# Reshaping a helical minibinder against dihydrofolate reductase

The starting design was a 77-residue minibinder that laid two helices against dihydrofolate reductase from a Verrucomicrobiales bacterium. All structures and binding effects described here came from computation, and none was measured in a laboratory.

Target sequence: MMLISLIVAMDRDRAIGSKAGNIPWDLPRDREFFRSYTESKWLAIGRKTYREMEGWFSGHHPIVITRQDDFEPFESRHQVASSLEKAIAMAAEAGAEELVVCGGAELYKSSLPLAEQLRLTRVDTNTGGELRFPDFETLGEWSLQRSESHPADHSNTFATTFEFWKKNN

Starting binder sequence: SEEEKLEKQLEAVKKEKAKVMSSKRSTLRELMDDLKKGKSTEDLLIALIEFIIRIDSKFDKRIEKKKKKIKEVKESQ

Backbone model:
């Protein structure tokens, strides 16, 4: 059975970006975690987020979620799906054990009801960004499994807390 | 109150299920059309159906858990 996981970094107000697309932080620790966690995995990723990641992919299996018929991915091996549900079916049929949802905001919103795991980075700042991760705690259906805090340092401008959440049985 | 909070949560899960079911129907229609045009495979359709069955079962379990909790709260008062 394929698991659906979300991976996301958000500020204190759950902001994950803005319409301008800028991510206002440079956090090597979070980038390193993202690369380590996603290595060789199947990814569900929105068109805008995918474009921002040009040059990032190597052994990954991205499926770009877009209704744009003529979308051309960076590599011919990268796949395109018109909906999250099609991407899920594609990954499952290929034998994927996990599909990692990497954003953006609309994809997080549509995938959260389907997800069983959440890899959340809380960034200790407020960006004012208008695109937000859903307030997943309001339903009382998620349990924090692990939490690891890191202070700001020379390379990481803001303190971060890495959290692993599982959906309750 | 705790009961009011749980009832609000139950209604939210029901709305969530309705959204997911609507999206599933739309995707099924698209995939069936693609299959007729030779743009898809039977294995992809089977994978989608298996996923739909799994998700439907999970929503039902979530709804039943909320209903059971609400009943327990009502009976404790």
């Amino acid at each position: 059975m394929m698991l659906i996981s979300l991976i996301v970094a958000m500020d204190r107000d759950r902001a994950i970006g803005s319409k301008a697309g800028n991510i206002p932080w440079d956090l090597p620790r979070d980038r390193e975690f993202f690369r380590s966690y996603t290595e060789s995995k199947w990814l569900a990723i929105g068109r805008k987020t995918y474009r921002e990641m040009e040059g990032w992919f190597s052994g990954h299996h991205p499926i770009v979620i877009t209704r744009q018929d003529d979308f051309e991915p960076f590599e011919s091996r990268h796949q395109v799906a018109s909906s999250l549900e099609k991407a899920i079916a594609m990954a499952a049929e290929a034998g994927a054990e996990e599909l990692v949802v990497c954003g953006g905001a609309e994809l997080y919103k549509s995938s959260l009801p389907l997800a069983e795991q959440l890899r959340l980075t809380r960034v200790d700042t407020n960006t004012g960004g208008e695109l937000r991760f859903p307030d997943f705690e309001t339903l009382g259906e998620w349990s924090l499994q692990r939490s690891e805090s890191h202070p700001a340092d020379h390379s990481n401008t803001f303190a971060t807390t890495f959290e692993f959440w599982k959906k309750n049985n | 109150s705790e009961e009011e909070k749980l009832e609000k949560q139950l209604e939210a899960v029901k709305k969530e299920k309705a959204k997911v079911m609507s999206s599933k129907r739309s995707t099924l229609r698209e995939l069936m059309d693609d299959l007729k045009k030779g743009k898809s495979t039977e294995d992809l359709l089977i994978a989608l159906i298996e996923f739909i069955i799994r998700i439907d079962s999970k929503f039902d379990k979530r709804i039943e858990k909320k209903k059971k909790k609400i009943k327990e709260v009502k009976e404790s008062q």

The binder's first helix ran past the target's Leu139, Pro113 and Leu114 to Glu85 and Lys86. Its second helix covered the target's Ala89 and Glu93, set Phe51 against the target's Ile4, Ile88 and Leu114, and reached the target's Glu116 and Glu141 through salt bridges.

Each variant was built on the working design, the best one up to that point, and compared with it. Substitutions are always in the binder.

## Valine 20 to alanine

Changing valine 20 to alanine left the ranking about where it was. In the first helix, valine had rested against the target's Leu114, while the shorter alanine made no lasting contact. That hydrophobic touch appeared dispensable, but the starting design was kept.

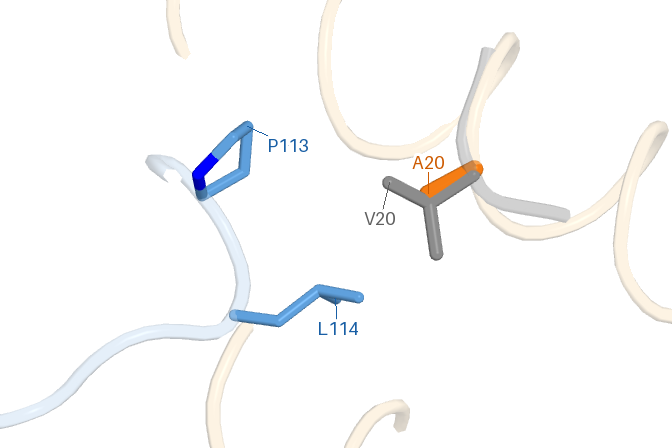
Valine 20 to alanine near the target's Pro113 and Leu114, with the old side chain in gray, the new one in orange and target residues in blue. Only one of the repeated predictions is pictured each time, with dashes for its possible hydrogen bonds; the text counts only contacts that most of the models share.

## Lysine 66 to tyrosine

The substitution of lysine 66 to tyrosine was predicted to diminish binding. From the second helix, lysine had hydrogen-bonded to the target's Leu139 backbone and lain along Glu141. Tyrosine bonded to Glu141 instead, and the binder also lost Gln9's hydrogen bond and Val20's contact. A flexible, positive side chain probably suited this acidic loop better than a rigid ring, and lysine stayed.

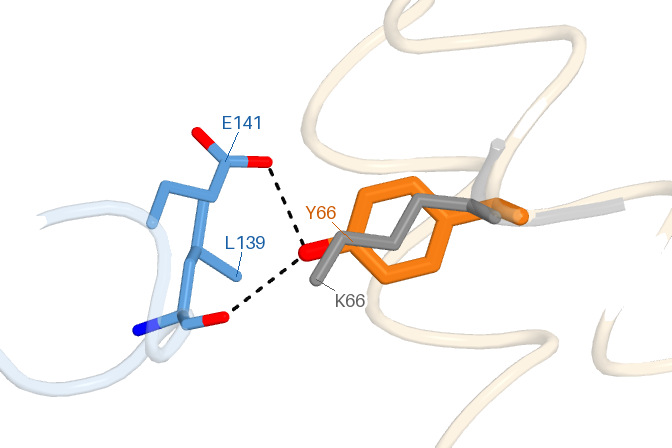
Lysine 66 to tyrosine beside the target's Leu139 and Glu141.

## Alanine 47 to isoleucine

With alanine 47 changed to isoleucine, the variant ranked lower and was dropped. Alanine, in the second helix, had sat against the target's Ala89 and Glu93. Isoleucine added Ala92, but the binder's Asp43 lost its contact with Glu93. Although the binder's Lys24 gained a salt bridge to the target's Glu85, the branched side chain may have been too bulky where the helices met.

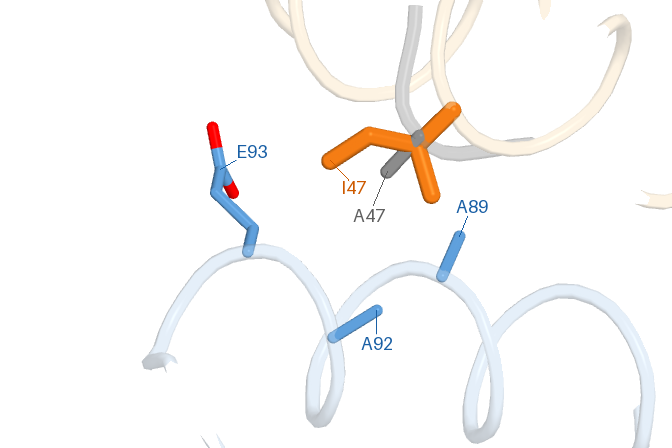
Alanine 47 to isoleucine among the target's Ala89, Ala92 and Glu93.

## Aspartate 43 to tyrosine

Switching aspartate 43 to tyrosine was predicted to destabilize the complex severely. Early in the second helix, aspartate had put its negative charge beside the target's Glu93. Tyrosine removed that repulsion and still touched Glu93, but the binder's Ala47 no longer did. The large ring probably cost more in fit than neutralizing the charge returned, and it was rejected.

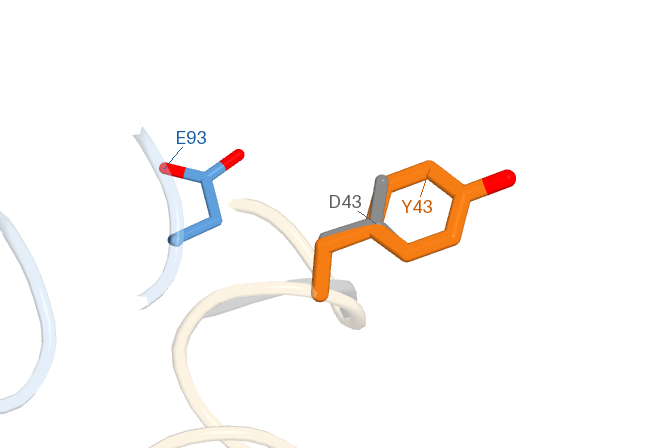
Aspartate 43 to tyrosine next to the target's Glu93.

## Glutamate 16 to methionine and serine 23 to asparagine

Together, glutamate 16 to methionine and serine 23 to asparagine were predicted to boost binding, and the pair entered the working design. Both lay in the first helix. Methionine kept glutamate's contact with the target's Pro113 and reached Leu139, a reasonable match of nonpolar groups. Asparagine gave up serine's hydrogen bond to the target's Glu85 and only grazed it.

Elsewhere, the binder's Leu31 met the target's Lys86, and its Arg62 bonded to the target's Pro113 backbone. This variant could not show which substitution mattered.

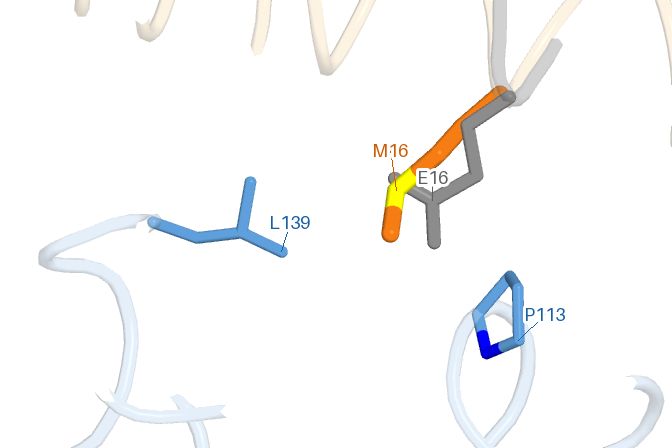
Glutamate 16 to methionine by the target's Pro113 and Leu139.

## Valine 13 to alanine

The variant carrying valine 13 to alanine ranked far lower and was discarded. Valine, in the first helix, had only brushed the target's Glu141, yet with alanine the binder could not be placed reliably. So faint a contact did not explain the result. Valine may have helped hold the binder's own helices together.

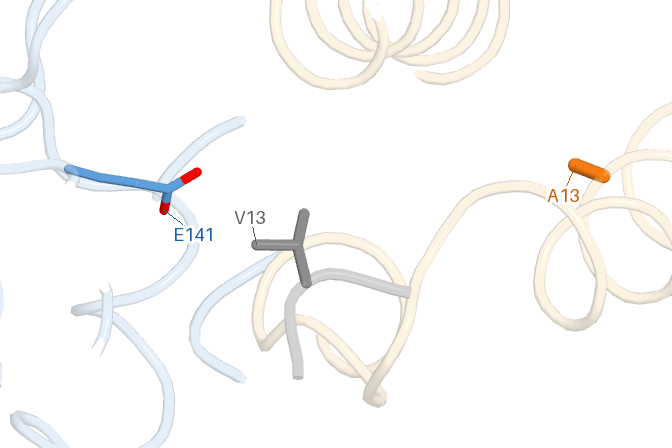
Valine 13 to alanine near the target's Glu141, with the variant overlaid on the earlier design's pose.

## Glutamine 9 to glutamate

Predicted binding diminished when glutamine 9 was changed to glutamate. This first-helix glutamine had hydrogen-bonded to the target's Thr138 backbone and leaned on Leu139. Glutamate lost the bond and scarcely reached Leu139, while the binder's Met16, Arg62 and Lys66 also shed contacts. A negative charge was plausibly unwelcome near backbone carbonyls and the target's Glu141, so glutamine remained.

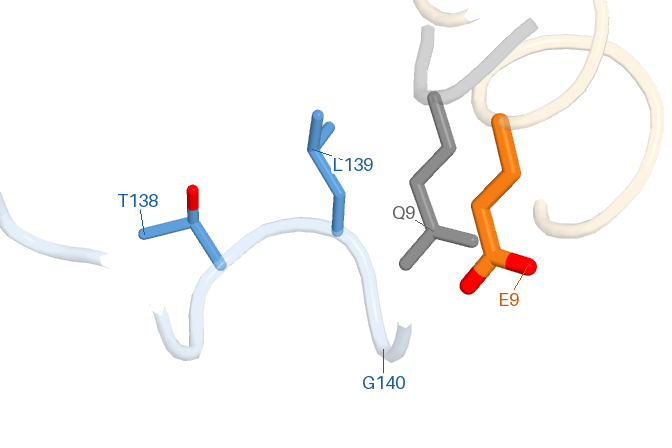
Glutamine 9 to glutamate alongside the target's Thr138, Leu139 and Gly140.

## Aspartate 43 to serine and lysine 65 to asparagine

Combining aspartate 43 to serine with lysine 65 to asparagine was predicted to stabilize the complex, and both were carried forward. Serine replaced the repulsion from the target's Glu93 with a hydrogen bond. The binder's Thr41 and Leu44 backbone bonded to that glutamate too. Farther along the second helix, asparagine gave up lysine's hydrogen bond to the target's Asn169 backbone.

A small hydroxyl offered an appealing way to remove the charge without tyrosine's bulk, though the gain could be credited only to the pair.

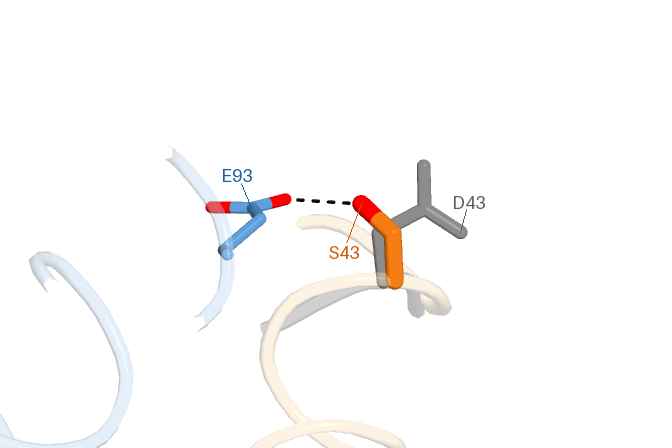
Aspartate 43 to serine facing the target's Glu93.

## Leucine 48 to arginine and lysine 61 to arginine

A variant with leucine 48 to arginine and lysine 61 to arginine ranked much lower and was set aside. In the second helix, Leu48 had lightly touched the target's Glu85 and Ala89, and Lys61 had just reached its Asn169. Afterward, no dependable binding arrangement emerged. Putting a charge into leucine's nonpolar surroundings seemed the likelier cause, but neither substitution was tested alone.

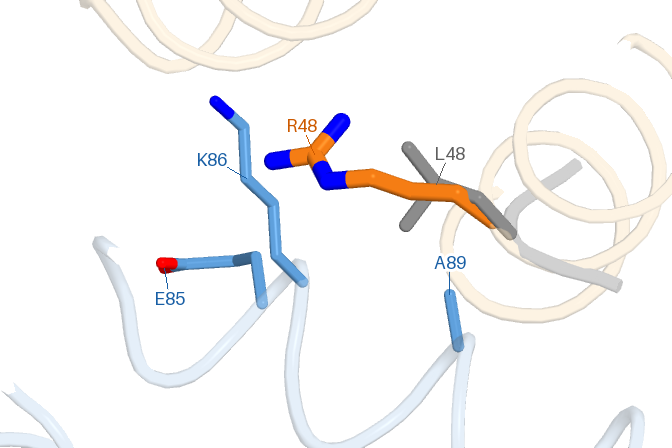
Leucine 48 to arginine near the target's Glu85, Lys86 and Ala89.

## Leucine 44 to methionine

Changing leucine 44 to methionine had little effect on predicted binding. Both second-helix side chains lay against the target's Ala89, Met90 and Glu93, although the backbone hydrogen bond to Glu93 disappeared and the binder's Thr27 and Ala47 lost contacts. Methionine apparently covered the patch adequately, but leucine was retained.

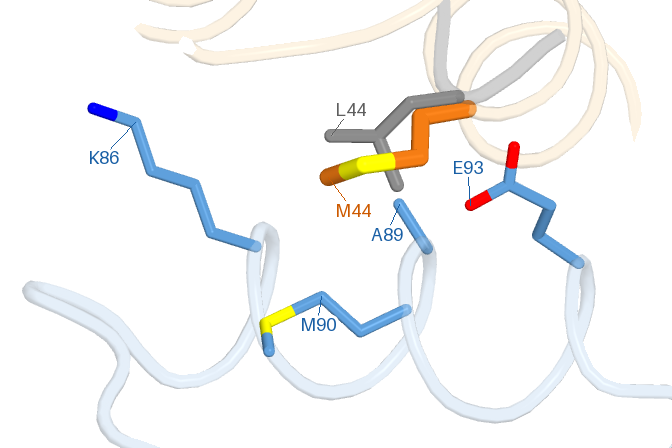
Leucine 44 to methionine with the target's Lys86, Ala89, Met90 and Glu93.

## Valine 20 to serine

Valine 20 to serine was predicted to boost binding and joined the working design. Valine had by now been touching the target's Pro113 and Leu114, whereas serine hardly reached Leu114. The gains lay elsewhere: the binder's Phe59 met the target's Pro113, and its Thr27 and Glu30 hydrogen-bonded to the target's Ser83 and Ser82. The binder's Lys24 lost a salt bridge to the target's Glu85.

The binder may have settled differently, but smaller size alone was not a full explanation, since alanine had made no difference in the starting design.

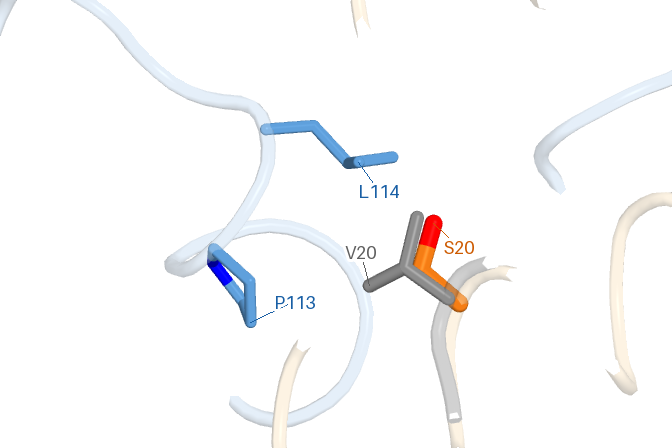
Valine 20 to serine opposite the target's Pro113 and Leu114.

## Lysine 24 to phenylalanine

The substitution of lysine 24 to phenylalanine ranked higher and was adopted. Lysine, in the first helix, had been only marginally in touch with the target's Glu85. Phenylalanine nestled against Glu85, Ile88 and Leu114, probably covering a hydrophobic patch that a charged side chain could not use well.

Nearby contacts shifted as well. On the binder, Phe59 took over from Phe51 at the target's Leu114, Ala47 moved from the target's Ala89 to Ala92, and Thr27 lost its new hydrogen bond.

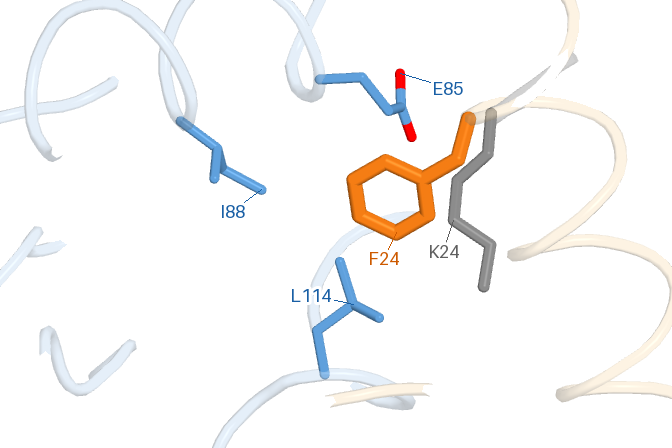
Lysine 24 to phenylalanine among the target's Glu85, Ile88 and Leu114.

## Asparagine 65 to glutamate and lysine 66 to arginine

Pairing asparagine 65 to glutamate with lysine 66 to arginine left the predicted stability essentially unchanged, and neither was kept. Position 65 stayed at the fringe of the target's Asn169. Arginine preserved lysine's bond to the target's Leu139 backbone and added a salt bridge to Glu141. This fit a preference for a long, positive side chain, though the extra bridge brought the pair no evident benefit.

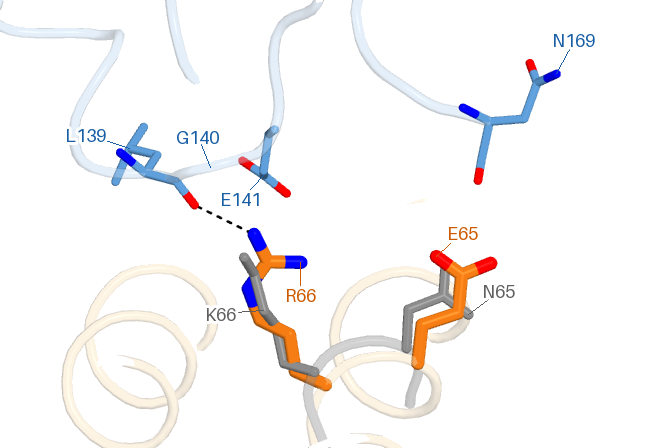
Lysine 66 to arginine and asparagine 65 to glutamate beside the target's Leu139, Gly140, Glu141 and Asn169.

## Glutamine 9 to glycine

With glutamine 9 changed to glycine, the design ranked about the same, so glutamine stayed. Glycine lost the hydrogen bond to the target's Thr138 and nearly all contact with Leu139. Those contacts therefore seemed optional, suggesting that glutamate's earlier penalty came from its charge more than from the missing bond.

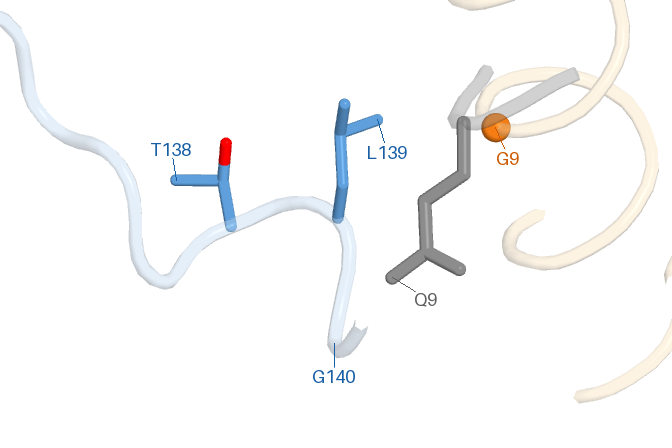
Glutamine 9 to glycine by the target's Thr138, Leu139 and Gly140.

## Methionine 16 to glutamate

Reverting methionine 16 to glutamate made no clear difference to predicted binding. Glutamate still touched the target's Pro113 but not Leu139, and the binder's Arg62 slipped off the target's Lys167. Methionine remained in the working design, although it appeared unnecessary at this stage, which cautioned against crediting it with the earlier paired gain.

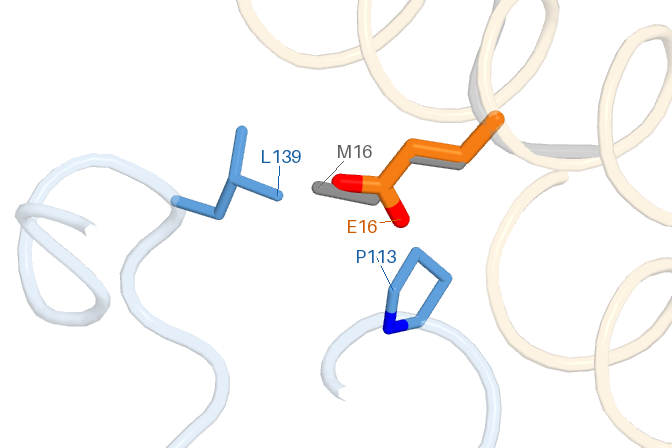
Methionine 16 to glutamate near the target's Pro113 and Leu139.

## Glutamate 30 to tryptophan and arginine 62 to glutamine

Glutamate 30 to tryptophan, combined with arginine 62 to glutamine, was predicted to destabilize the complex sharply and was rejected. In the first helix, Glu30 had formed a salt bridge with the target's Lys86. In the second, Arg62 had bridged to the target's Glu141, bonded to its Pro113 backbone and lain against Lys167 despite their like charges.

The variant had no trustworthy placement on the target. Losing charge pairs at both ends of the interface was a plausible cause, but the blame could not be divided.

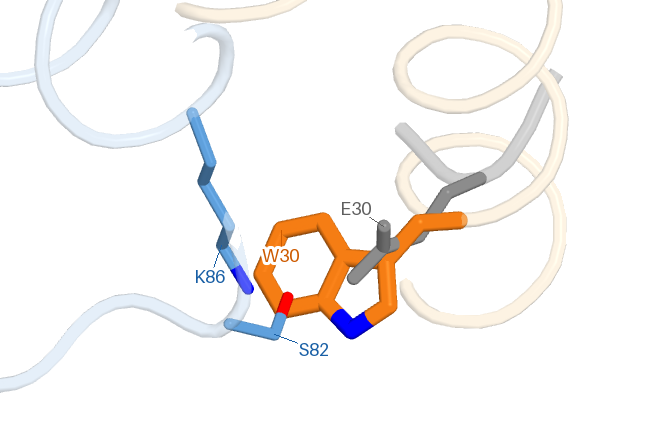
Glutamate 30 to tryptophan near the target's Ser82 and Lys86, with the variant overlaid on the earlier design's pose.

## Leucine 44 to glutamine

The ranking held roughly steady after leucine 44 was changed to glutamine. Glutamine kept contact with the target's Ala89 and hydrogen-bonded to Glu93 through its side chain, but let go of Met90. The binder's Ile55 also lost the target's Leu114. As with methionine, the position seemed tolerant of a similarly sized side chain, and leucine stayed.

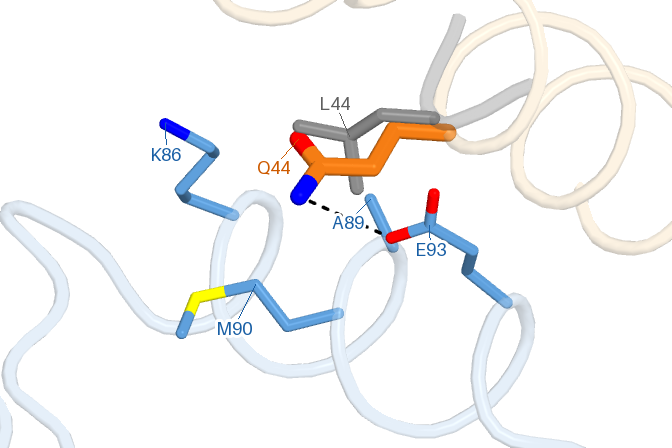
Leucine 44 to glutamine with the target's Lys86, Ala89, Met90 and Glu93.

## Arginine 54 to tyrosine

Changing arginine 54 to tyrosine was predicted to leave binding about the same. Both second-helix side chains rested against the target's Met1. Tyrosine added a hydrogen bond to the target's Glu116, and the binder's Phe51 also reached Met1. These additions, possibly too exposed to count for much, did not displace arginine.

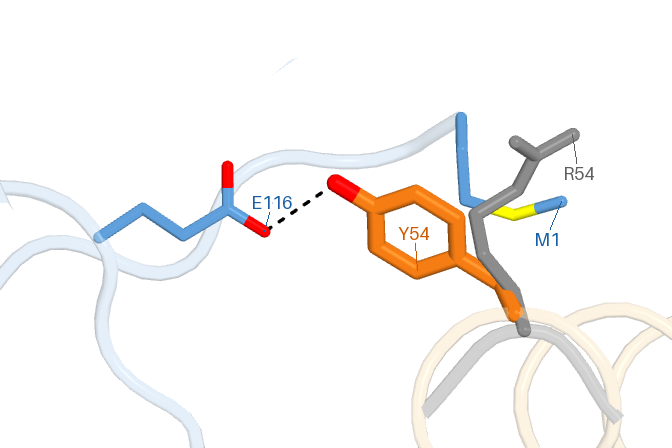
Arginine 54 to tyrosine beside the target's Met1 and Glu116.

## The final design

The best design overall was the variant that introduced Phe24, which also carried Met16, Ser20, Asn23, Ser43 and Asn65. It ranked far higher than the starting design, and its interface was predicted with confidence.

Final binder sequence: SEEEKLEKQLEAVKKMKAKSMSNFRSTLRELMDDLKKGKSTESLLIALIEFIIRIDSKFDKRIENKKKKIKEVKESQ

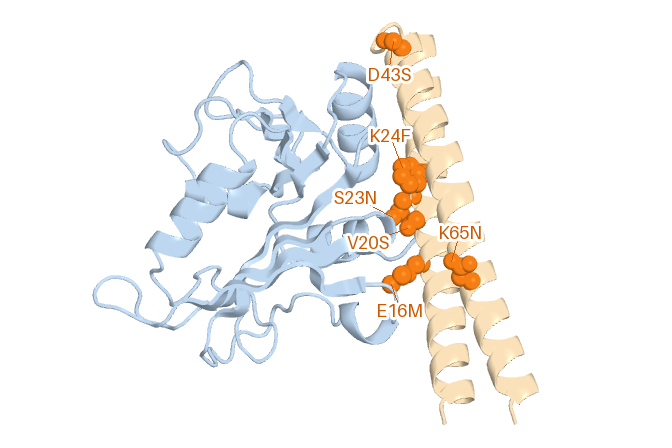
The final complex, with the target in pale blue, the binder in pale orange and side chains that differ from the start as orange spheres.

## What this target wants from a binder

The predictions favored a hydrophobic center over the target's Ile4, Ile88, Pro113 and Leu114, supplied by the binder's Phe24, Phe51, Ile55 and Phe59. Of these, only Phe24 was tested directly. Beside it, binder position 20 did best as serine.

Around the target's Glu93, the favored arrangement was a small hydrogen-bonding residue at binder position 43 and alanine at 47. At the edges, the best design matched charges: the binder's Glu30 met the target's Lys86, its Lys58 met Glu116, and its Arg62 met Glu141. Binder position 66 suited lysine or arginine, while 16, 44 and 54 tolerated the alternatives tried.

The predictions argued against bulk at binder positions 43 and 47, tyrosine at 66, a negative charge at 9 and trimming Val13. They also favored leaving Leu48 and Lys61, and likewise Glu30 and Arg62, as they were, though that evidence came only from paired substitutions.